# Side-chain edits in a nanobody against an Hsp90 activator homologue

The target was the Activator of Hsp90 ATPase homologue 1/2-like C-terminal domain-containing protein from Actinomycetes.

Target sequence: MTSLGVAGSEAAGSGSPVSPVSTAARPEPAVPPIRRSVLVRSDRPHVFDVFVREIGQWWPTRPLSLGGAERVAKVLVEQCLDGRVYEVWHDGTEADWGRVVAWEPPERFAMTWEITSRQEGGATTEVELRFLDLGPSLTRVELEHRGWDRLSAAVAGAHEEGYGAGWDLVLDHLATACA

Starting nanobody, numbered sequentially along the chain: EVQLVESGGGVVQPGGSLRLSCAASGFTFSSYILYWYRQAAGIERELIASITSKGKANYVDSVKGRFTISRDNSENTMYLQMNSLRAEDTGLYYCAKVGGGPLSSFFDLFPDNLVWGQGTLVTVSS

Computed backbone of the complex, before any changes:
């Protein structure tokens, strides 16, 4: 992930990220999306199914949860447009991560990431997964987390390293769960 | 025990410069994103700059071009070089880190569990 900021004398030499151009003449985002991918040794329908149906079994709730691993009982995806993606704690409390904004099984899933909107300087971001069929036992999962330019620059930059590493962990756990 | 100790604050005229330091102990400094916040009287603390474990600096617009955040992992110290100071930069300046492990920021942009220093006062006045 390359830096978009011109901050002090550090080398900010990495170039602009590649972004899709919309039908409106939209400028390149000031903060590029986080992009990660993993190869999974399974067929695309199975990988998609494990991603949404078994998320509570493989998602690394330590350290990646609102309630912490001891409090979280379940992680769930309501499998439809506008469905919730949320954790449930042992005491029955539900805590939302976001809502499904693209539901195209077995090839595409996207959700709002509302966690980034809950604090000063924040905004809703979006997470998209695309599942590319590379063969009967091989799928590439591509993840894009975008919308960082809606946050203040200091907040967005603080998250680049943590979210990048966190998504690497998440995708590794997904791949392991499918093997 | 985790400790963050700010120093370098003082009184300076508009247009002047100050360099703040944040000396850290009790955790693996090189693994954490570190933050500078400031607090003007009667206002909540605001994030002004951050620096990743790999040294990437980020700033809010109001300080960009005037402030430079840096870190020296061998000395467990973070710095804030403040140039072209203005009256509105007056406030108490804090360094901070997340209270949990380095991935805690995944679910918590501005966690209530930040670990703070005591602050160092910067006064910009003629």

All structures and binding outcomes here were computed rather than measured, so experiments might show something different.

## 1. Variant F110T

Binding was modelled for F110T, which helped. In the binder's CDR3, Phe110 had rested against target Gln119 and Val155, with a backbone hydrogen bond to Gln119. Thr110 lay against target Arg118 instead. Binder Leu103 also reached target Gly166, while binder Leu109 left target Thr116. A small polar side chain may have suited this polar edge better than an aromatic ring. This variant became the baseline.

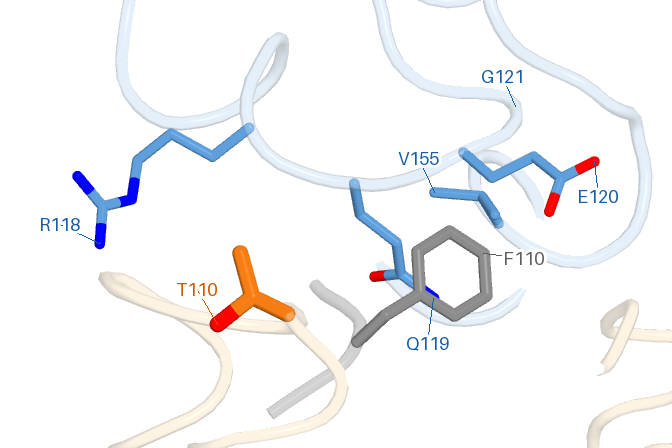
F110T is shown with the old side chain in gray, the new one in orange, and target Arg118, Gln119, Glu120 and Val155 in blue. Dashes in these pictures mark polar contacts in a single prediction; the text counts only contacts that most of the models share.

## 2. Variant S53Y

S53Y was predicted to impair binding. Ser53, in the binder's CDR2, had hydrogen-bonded to target Glu161 through both backbone and side chain. The tyrosine variant could not be placed reliably, but a bulky ring plausibly could not reproduce serine's close-range bonding. Ser53 stayed.

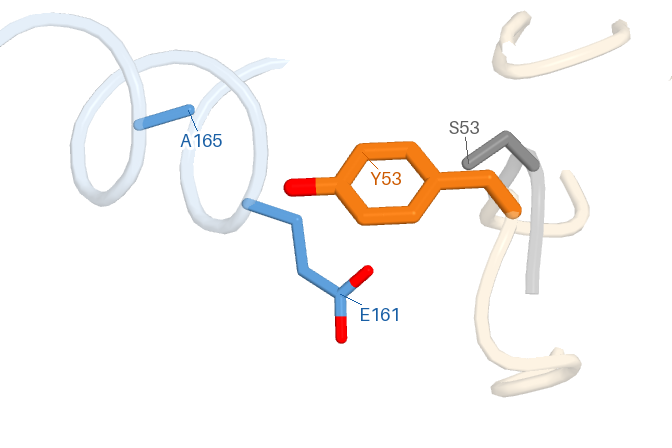
S53Y is shown with target Glu161 and Ala165.

## 3. Variant K54N, Y59R

Together, K54N and Y59R hurt predicted binding. In CDR2, the backbone of Lys54 had hydrogen-bonded to target Glu161, whereas Asn54 made no consistent contact. Binder Tyr59 had only grazed target Ala153 and Ala154, and Arg59 grazed just Ala153. The lost bond may have mattered, but neither edit was tested alone. Both were dropped.

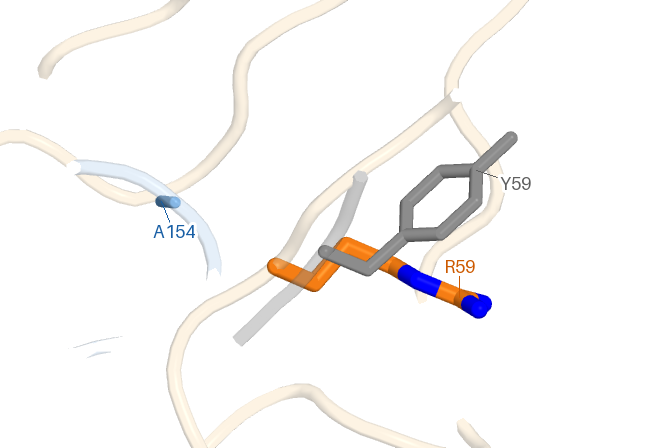
Y59R is shown with target Ala154.

## 4. Variant D108I

With D108I, predicted affinity was neither gained nor lost. Asp108 in CDR3 had formed a salt bridge with target Arg118, while Ile108 merely brushed target Ile115, Arg118 and Gln119. Binder Phe107 also lost target Trp59, and binder Thr110 lost Arg118. These losses did not explain the even result. The baseline kept Asp108.

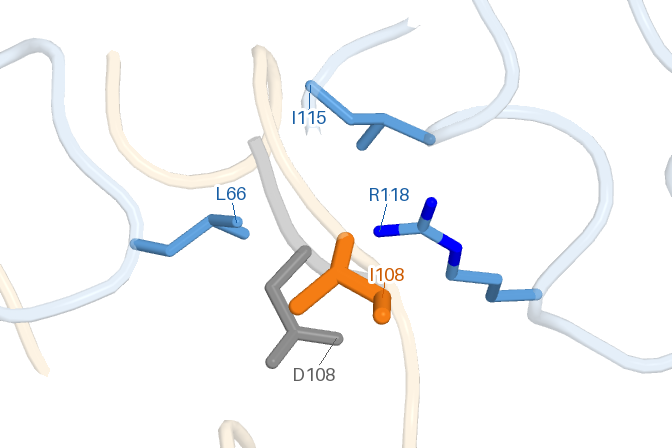
D108I is shown with target Leu66, Ile115 and Arg118.

## 5. Variant T52Y

For T52Y, computed binding was lower. Thr52 in CDR2 had sat against target Glu161, and the variant gave no trustworthy pose. As at neighbouring position 53, tyrosine may have been too large so close to the target helix. Thr52 was retained.

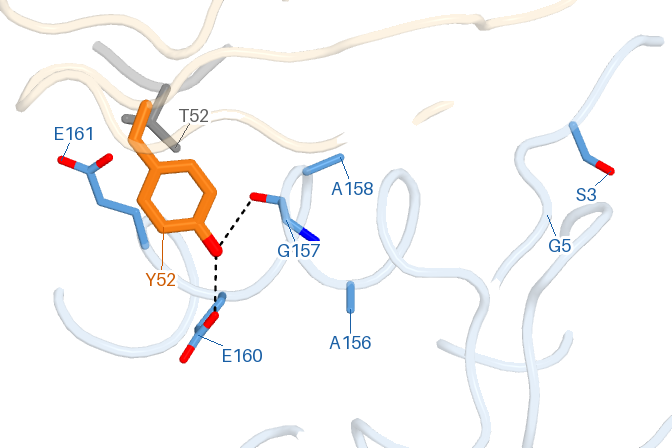
T52Y is shown with target Gly157, Ala158, Glu160 and Glu161.

## 6. Variant N58L, Y59W

Predicted binding with N58L and Y59W worsened. In CDR2, Leu58 kept the contact of Asn58 with target Gly157 and added Ala153, while Trp59, like tyrosine, only skimmed target Ala153 and Ala154. Target Ala158 gained a backbone hydrogen bond from binder Tyr35 and a contact with binder Leu109. The added contacts did not account for the decline, and neither edit was kept.

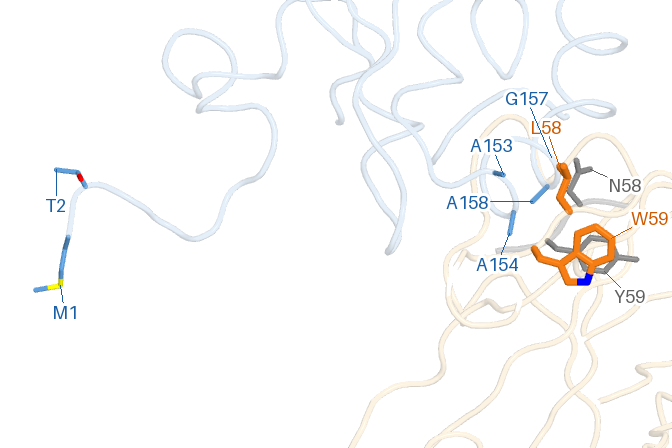
N58L and Y59W are shown with target Ala153, Ala154, Gly157 and Ala158.

## 7. Variant N58M, F106L

Binding was modelled for N58M with F106L, and the pair hurt it. Phe106 in CDR3 had nestled among target Leu64, Trp113, Tyr163, Gly166 and Trp167. Leu106 kept Leu64 and Tyr163, including the backbone hydrogen bond to the latter, and added Gly162, but lost Gly166 and both tryptophans. Binder Met58 touched target Ala153 as well as Gly157. Elsewhere, binder Leu103 and Thr110 lost target Pro63 and Arg118, respectively. Reduced aromatic packing was a plausible cause, though the pairing left that unproven. The baseline stood.

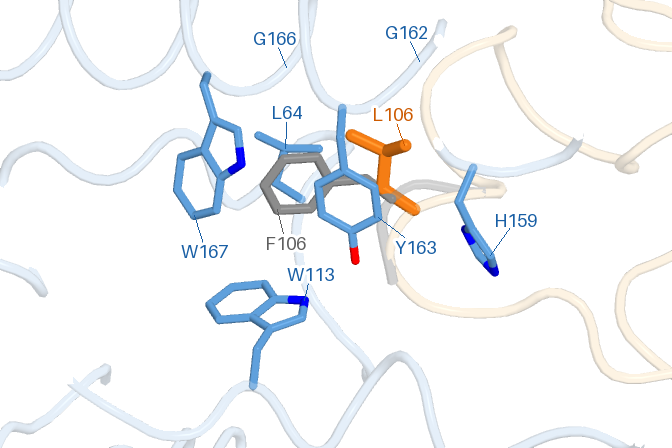
F106L is shown with target Leu64, Trp113, Tyr163 and Trp167.

## 8. Variant T110Q

T110Q was predicted to be a wash. Like threonine, the binder's Gln110 lay against target Arg118, and it added a hydrogen bond to that residue's backbone. Such a bond may bring little when it replaces bonds to water. Thr110 remained.

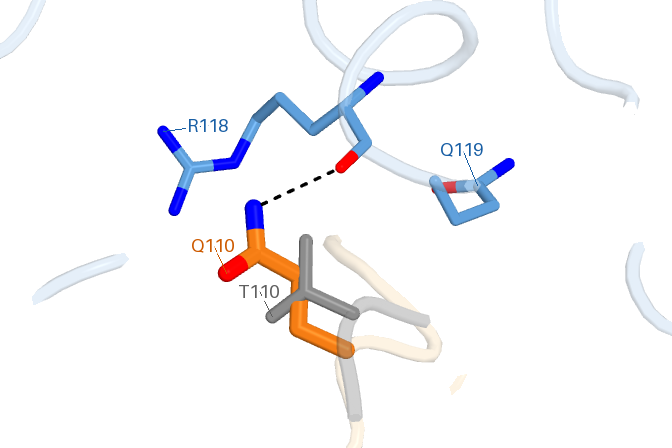
T110Q is shown with target Arg118 and Gln119.

## 9. Variant N58T

The N58T edit was neutral for predicted binding. Binder Thr58 extended the contact with target Gly157 to Ala153 and Ala154, and binder Leu109 traded target Gln119 for Ala158. However, binder Ile33 lost Ala158, and binder Ser50 lost its hydrogen bond to the Ala154 backbone. Gains and losses may have cancelled, and Asn58 stayed.

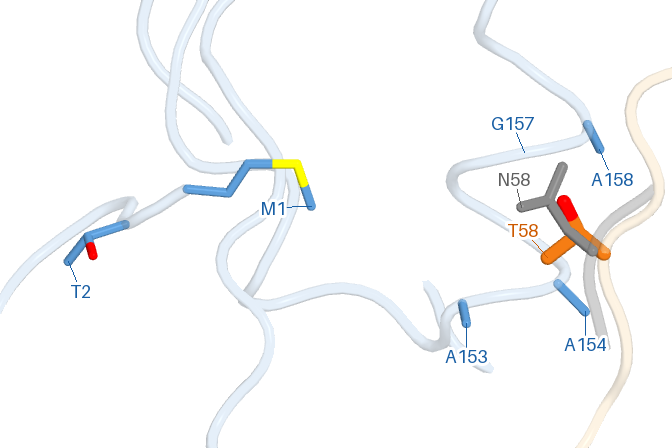
N58T is shown with target Ala153, Ala154, Gly157 and Ala158.

## 10. Variant L103F

As a result of L103F, predicted affinity fell. Leu103 in CDR3 had covered target Pro63, Leu64, Gly162, Ala165 and Gly166. Phe103 kept only Pro63 and Ala165 while reaching Leu169. The rigid ring probably followed this surface less closely than branched leucine, which was retained.

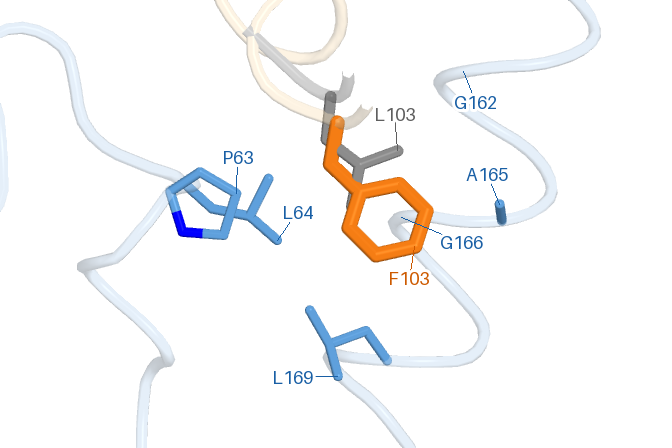
L103F is shown with target Pro63, Leu64, Ala165 and Leu169.

## 11. Variant F107W

For F107W, computed binding was higher. Both CDR3 side chains occupied the same largely hydrophobic pocket, formed by target Trp59, Leu64, Ser65, Leu66, Trp97, Trp113 and Ile115. The unchanged partners left the gain unexplained, although the larger ring may have filled the space better in this version of the loop. Trp107 joined Thr110 in the baseline.

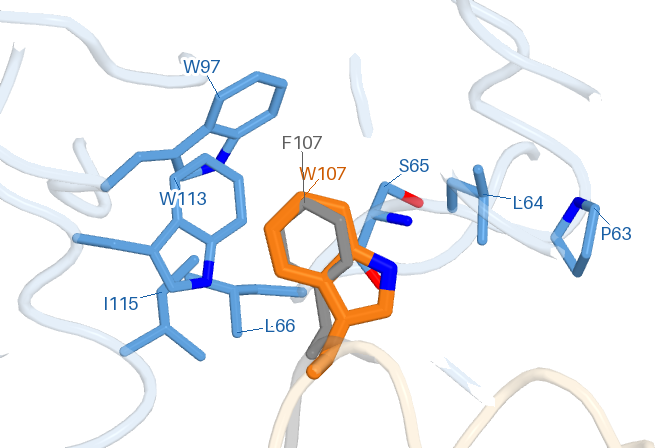
F107W is shown with target Leu64, Leu66, Trp97, Trp113 and Ile115.

## 12. Variant N58K

Predicted binding with N58K worsened sharply. Binder Asn58 had rested on target Ala154 and Gly157, and the lysine variant had no dependable pose. A long, charged side chain may have been a poor match for this patch of small, uncharged helix residues. The edit was discarded.

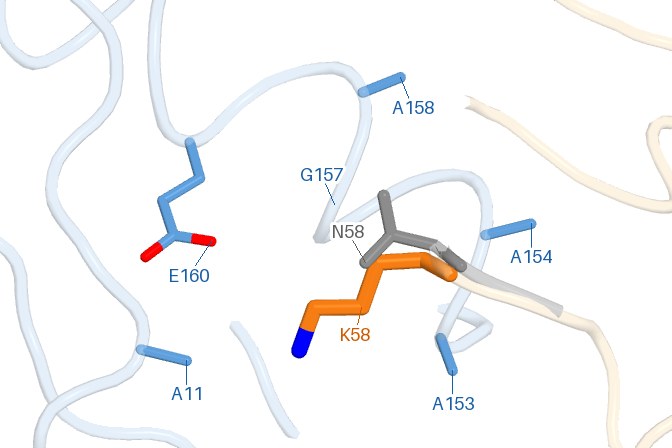
N58K is shown with target Ala153, Ala154, Gly157 and Glu160.

## 13. Variant S50W, W107L

Binding was modelled for S50W with W107L, and the pair hurt it greatly. In CDR2, Trp50 replaced serine's hydrogen bond to the target Ala154 backbone with packing against Ala154, Gly157 and Ala158. Binder Leu107 lay outside the hydrophobic pocket, only grazing target His159 and Tyr163. Binder Phe106 gained target Trp59, but binder Ile33 and Leu47 lost their contacts with the target helix. Added bulk at one site, a missing ring at the other, or both could have shifted the binder. Neither edit was kept.

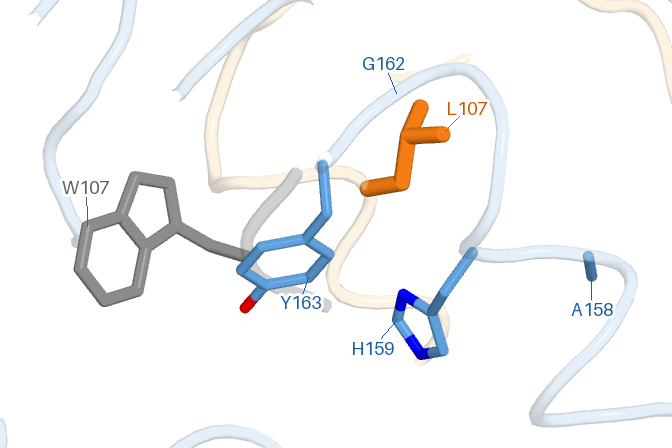
W107L is shown with target Ala158, His159, Gly162 and Tyr163, with the old binder laid onto the new pose.

## 14. Variant F106L, L109S

F106L with L109S was predicted to be a severe impairment. Binder Leu106 kept target Tyr163 and added Gly162, but lost Leu64, Trp113, Gly166 and Trp167. Binder Leu109 had leaned on target Gln119, whereas Ser109 scarcely reached Gln119 and His159. Hydrogen bonds from binder Thr52 to target Glu161 and from binder Ser105 to target His159 also disappeared. Shrinking both CDR3 side chains probably removed too much packing surface. The baseline was unchanged.

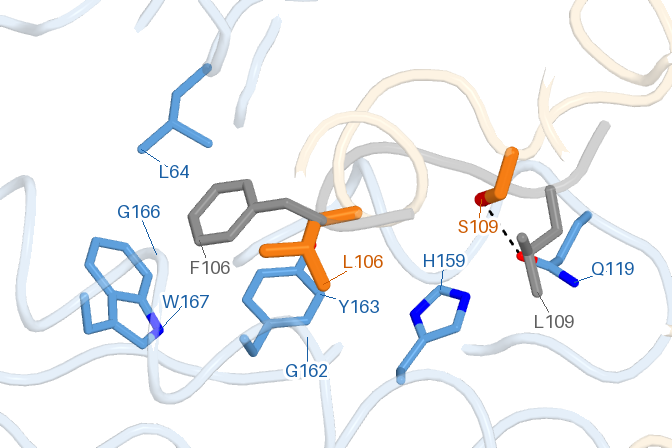
F106L and L109S are shown with target Leu64, Gln119, His159, Tyr163 and Trp167.

## 15. Variant N58R, D108R

Together, N58R and D108R badly hurt predicted binding. Binder Arg58 retained target Ala154 and Gly157, adding Ala153 and a salt bridge to Glu160. Binder Arg108 gave up aspartate's salt bridge to target Arg118 and made only glancing contacts, while binder Thr110 also lost Arg118. Since D108I had lost that bridge without a predicted penalty, charge repulsion near Arg118 or a long cation at position 58 seemed likelier causes. Both edits were dropped.

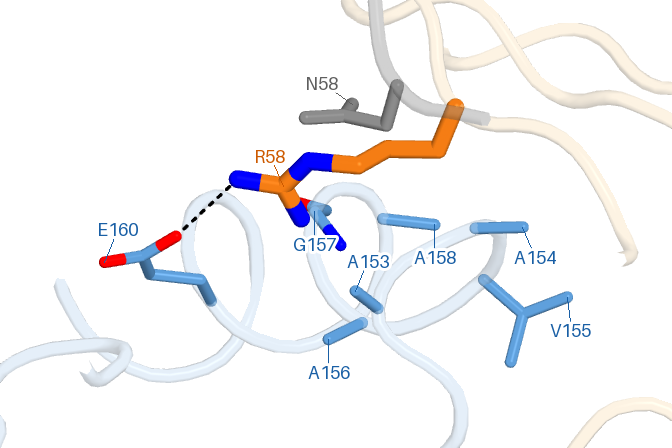
N58R is shown with target Ala153, Ala154, Gly157 and Glu160.

## 16. Variant K54H, T110N

As a result of K54H and T110N, much predicted affinity was lost. In the baseline, binder Lys54 had lightly touched target Glu161, and binder Thr110 had lain against target Arg118. The variant's pose was too uncertain to explain the loss or assign it to either edit. Neither was carried forward.

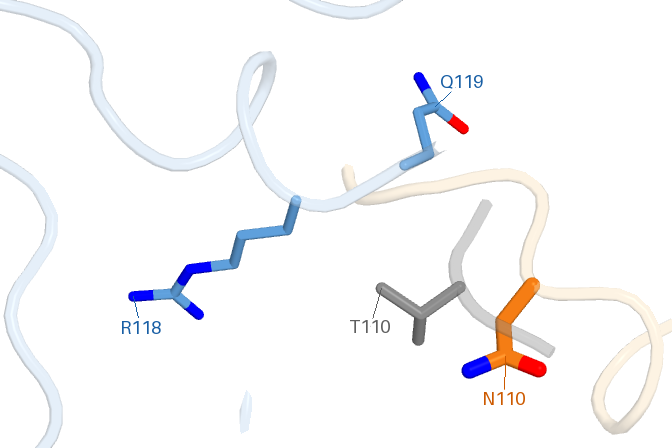
T110N is shown with target Arg118 and Gln119.

## 17. Variant S105Q

For S105Q, computed binding was far lower. The backbone of Ser105 in CDR3 had hydrogen-bonded to target His159, which Gln105 only brushed. The bond from binder Thr52 to target Glu161 was lost too. With Trp107 in place, the loop may have been unable to seat the longer side chain. The baseline kept Ser105.

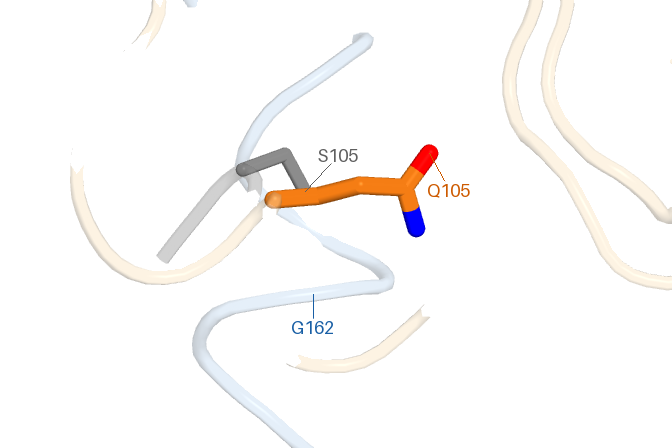
S105Q is shown with target Gly162.

## 18. Variant S105Q, W107F

Predicted binding with S105Q and W107F improved greatly. Binder Gln105 settled against target Gly162 in place of serine's backbone bond to His159, and binder Phe107 kept all of tryptophan's pocket partners. In CDR2, Thr52 exchanged its bond to target Glu161 for contact with Ala158, and Lys56 exchanged its salt bridge with target Glu160 for a hydrogen bond to the Gly157 backbone.

This variant differed from the previous one only at position 107, so the effect of glutamine depended on that neighbour. The smaller ring perhaps gave the loop room to seat both side chains. Both edits entered the baseline.

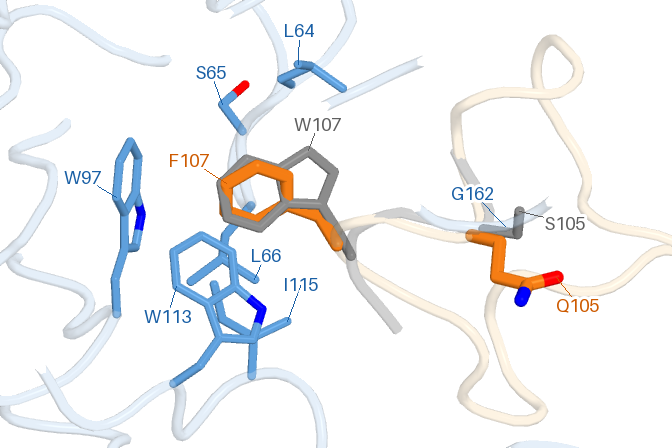
W107F and S105Q are shown with target Leu64, Leu66, Trp97, Trp113 and Gly162.

## The best design and what the target favored

Variant 18 ranked best, with far better predicted binding than the start and a confidently modelled interface. Because position 107 had returned to phenylalanine, its net edits were S105Q and F110T.

Final sequence: EVQLVESGGGVVQPGGSLRLSCAASGFTFSSYILYWYRQAAGIERELIASITSKGKANYVDSVKGRFTISRDNSENTMYLQMNSLRAEDTGLYYCAKVGGGPLSQFFDLTPDNLVWGQGTLVTVSS

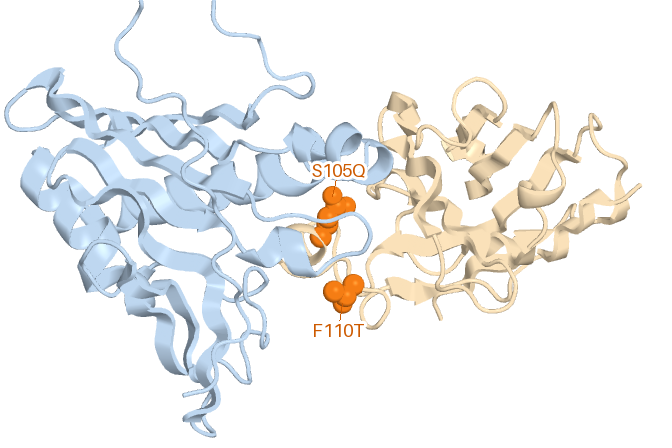
The final complex is shown with the target in pale blue, the binder in pale orange, and the side chains from S105Q and F110T as orange spheres.

The predictions favored an aromatic core in CDR3, with Phe106 against target Trp113, Tyr163 and Trp167, and an aromatic residue at 107 in the adjoining pocket. Binder positions 105 and 107 were best chosen together: tryptophan was preferred alongside Ser105, but Phe107 with Gln105 ranked highest. Around this core, leucine beat phenylalanine at 103, and threonine or glutamine at 110 suited target Arg118. The salt bridge from binder Asp108 appeared dispensable.

Along the target helix bearing Ala154 to Glu161, the predictions favored compact, polar CDR2 residues: Ser50, Thr52, Ser53, and asparagine or threonine at 58. They argued against tyrosine at 52 or 53, lysine at 58, and Gln105 combined with Trp107. Leucine at 106 or 107, serine at 109, tryptophan at 50 and arginine at 58 or 108 also looked worth avoiding, although that evidence came only from paired edits.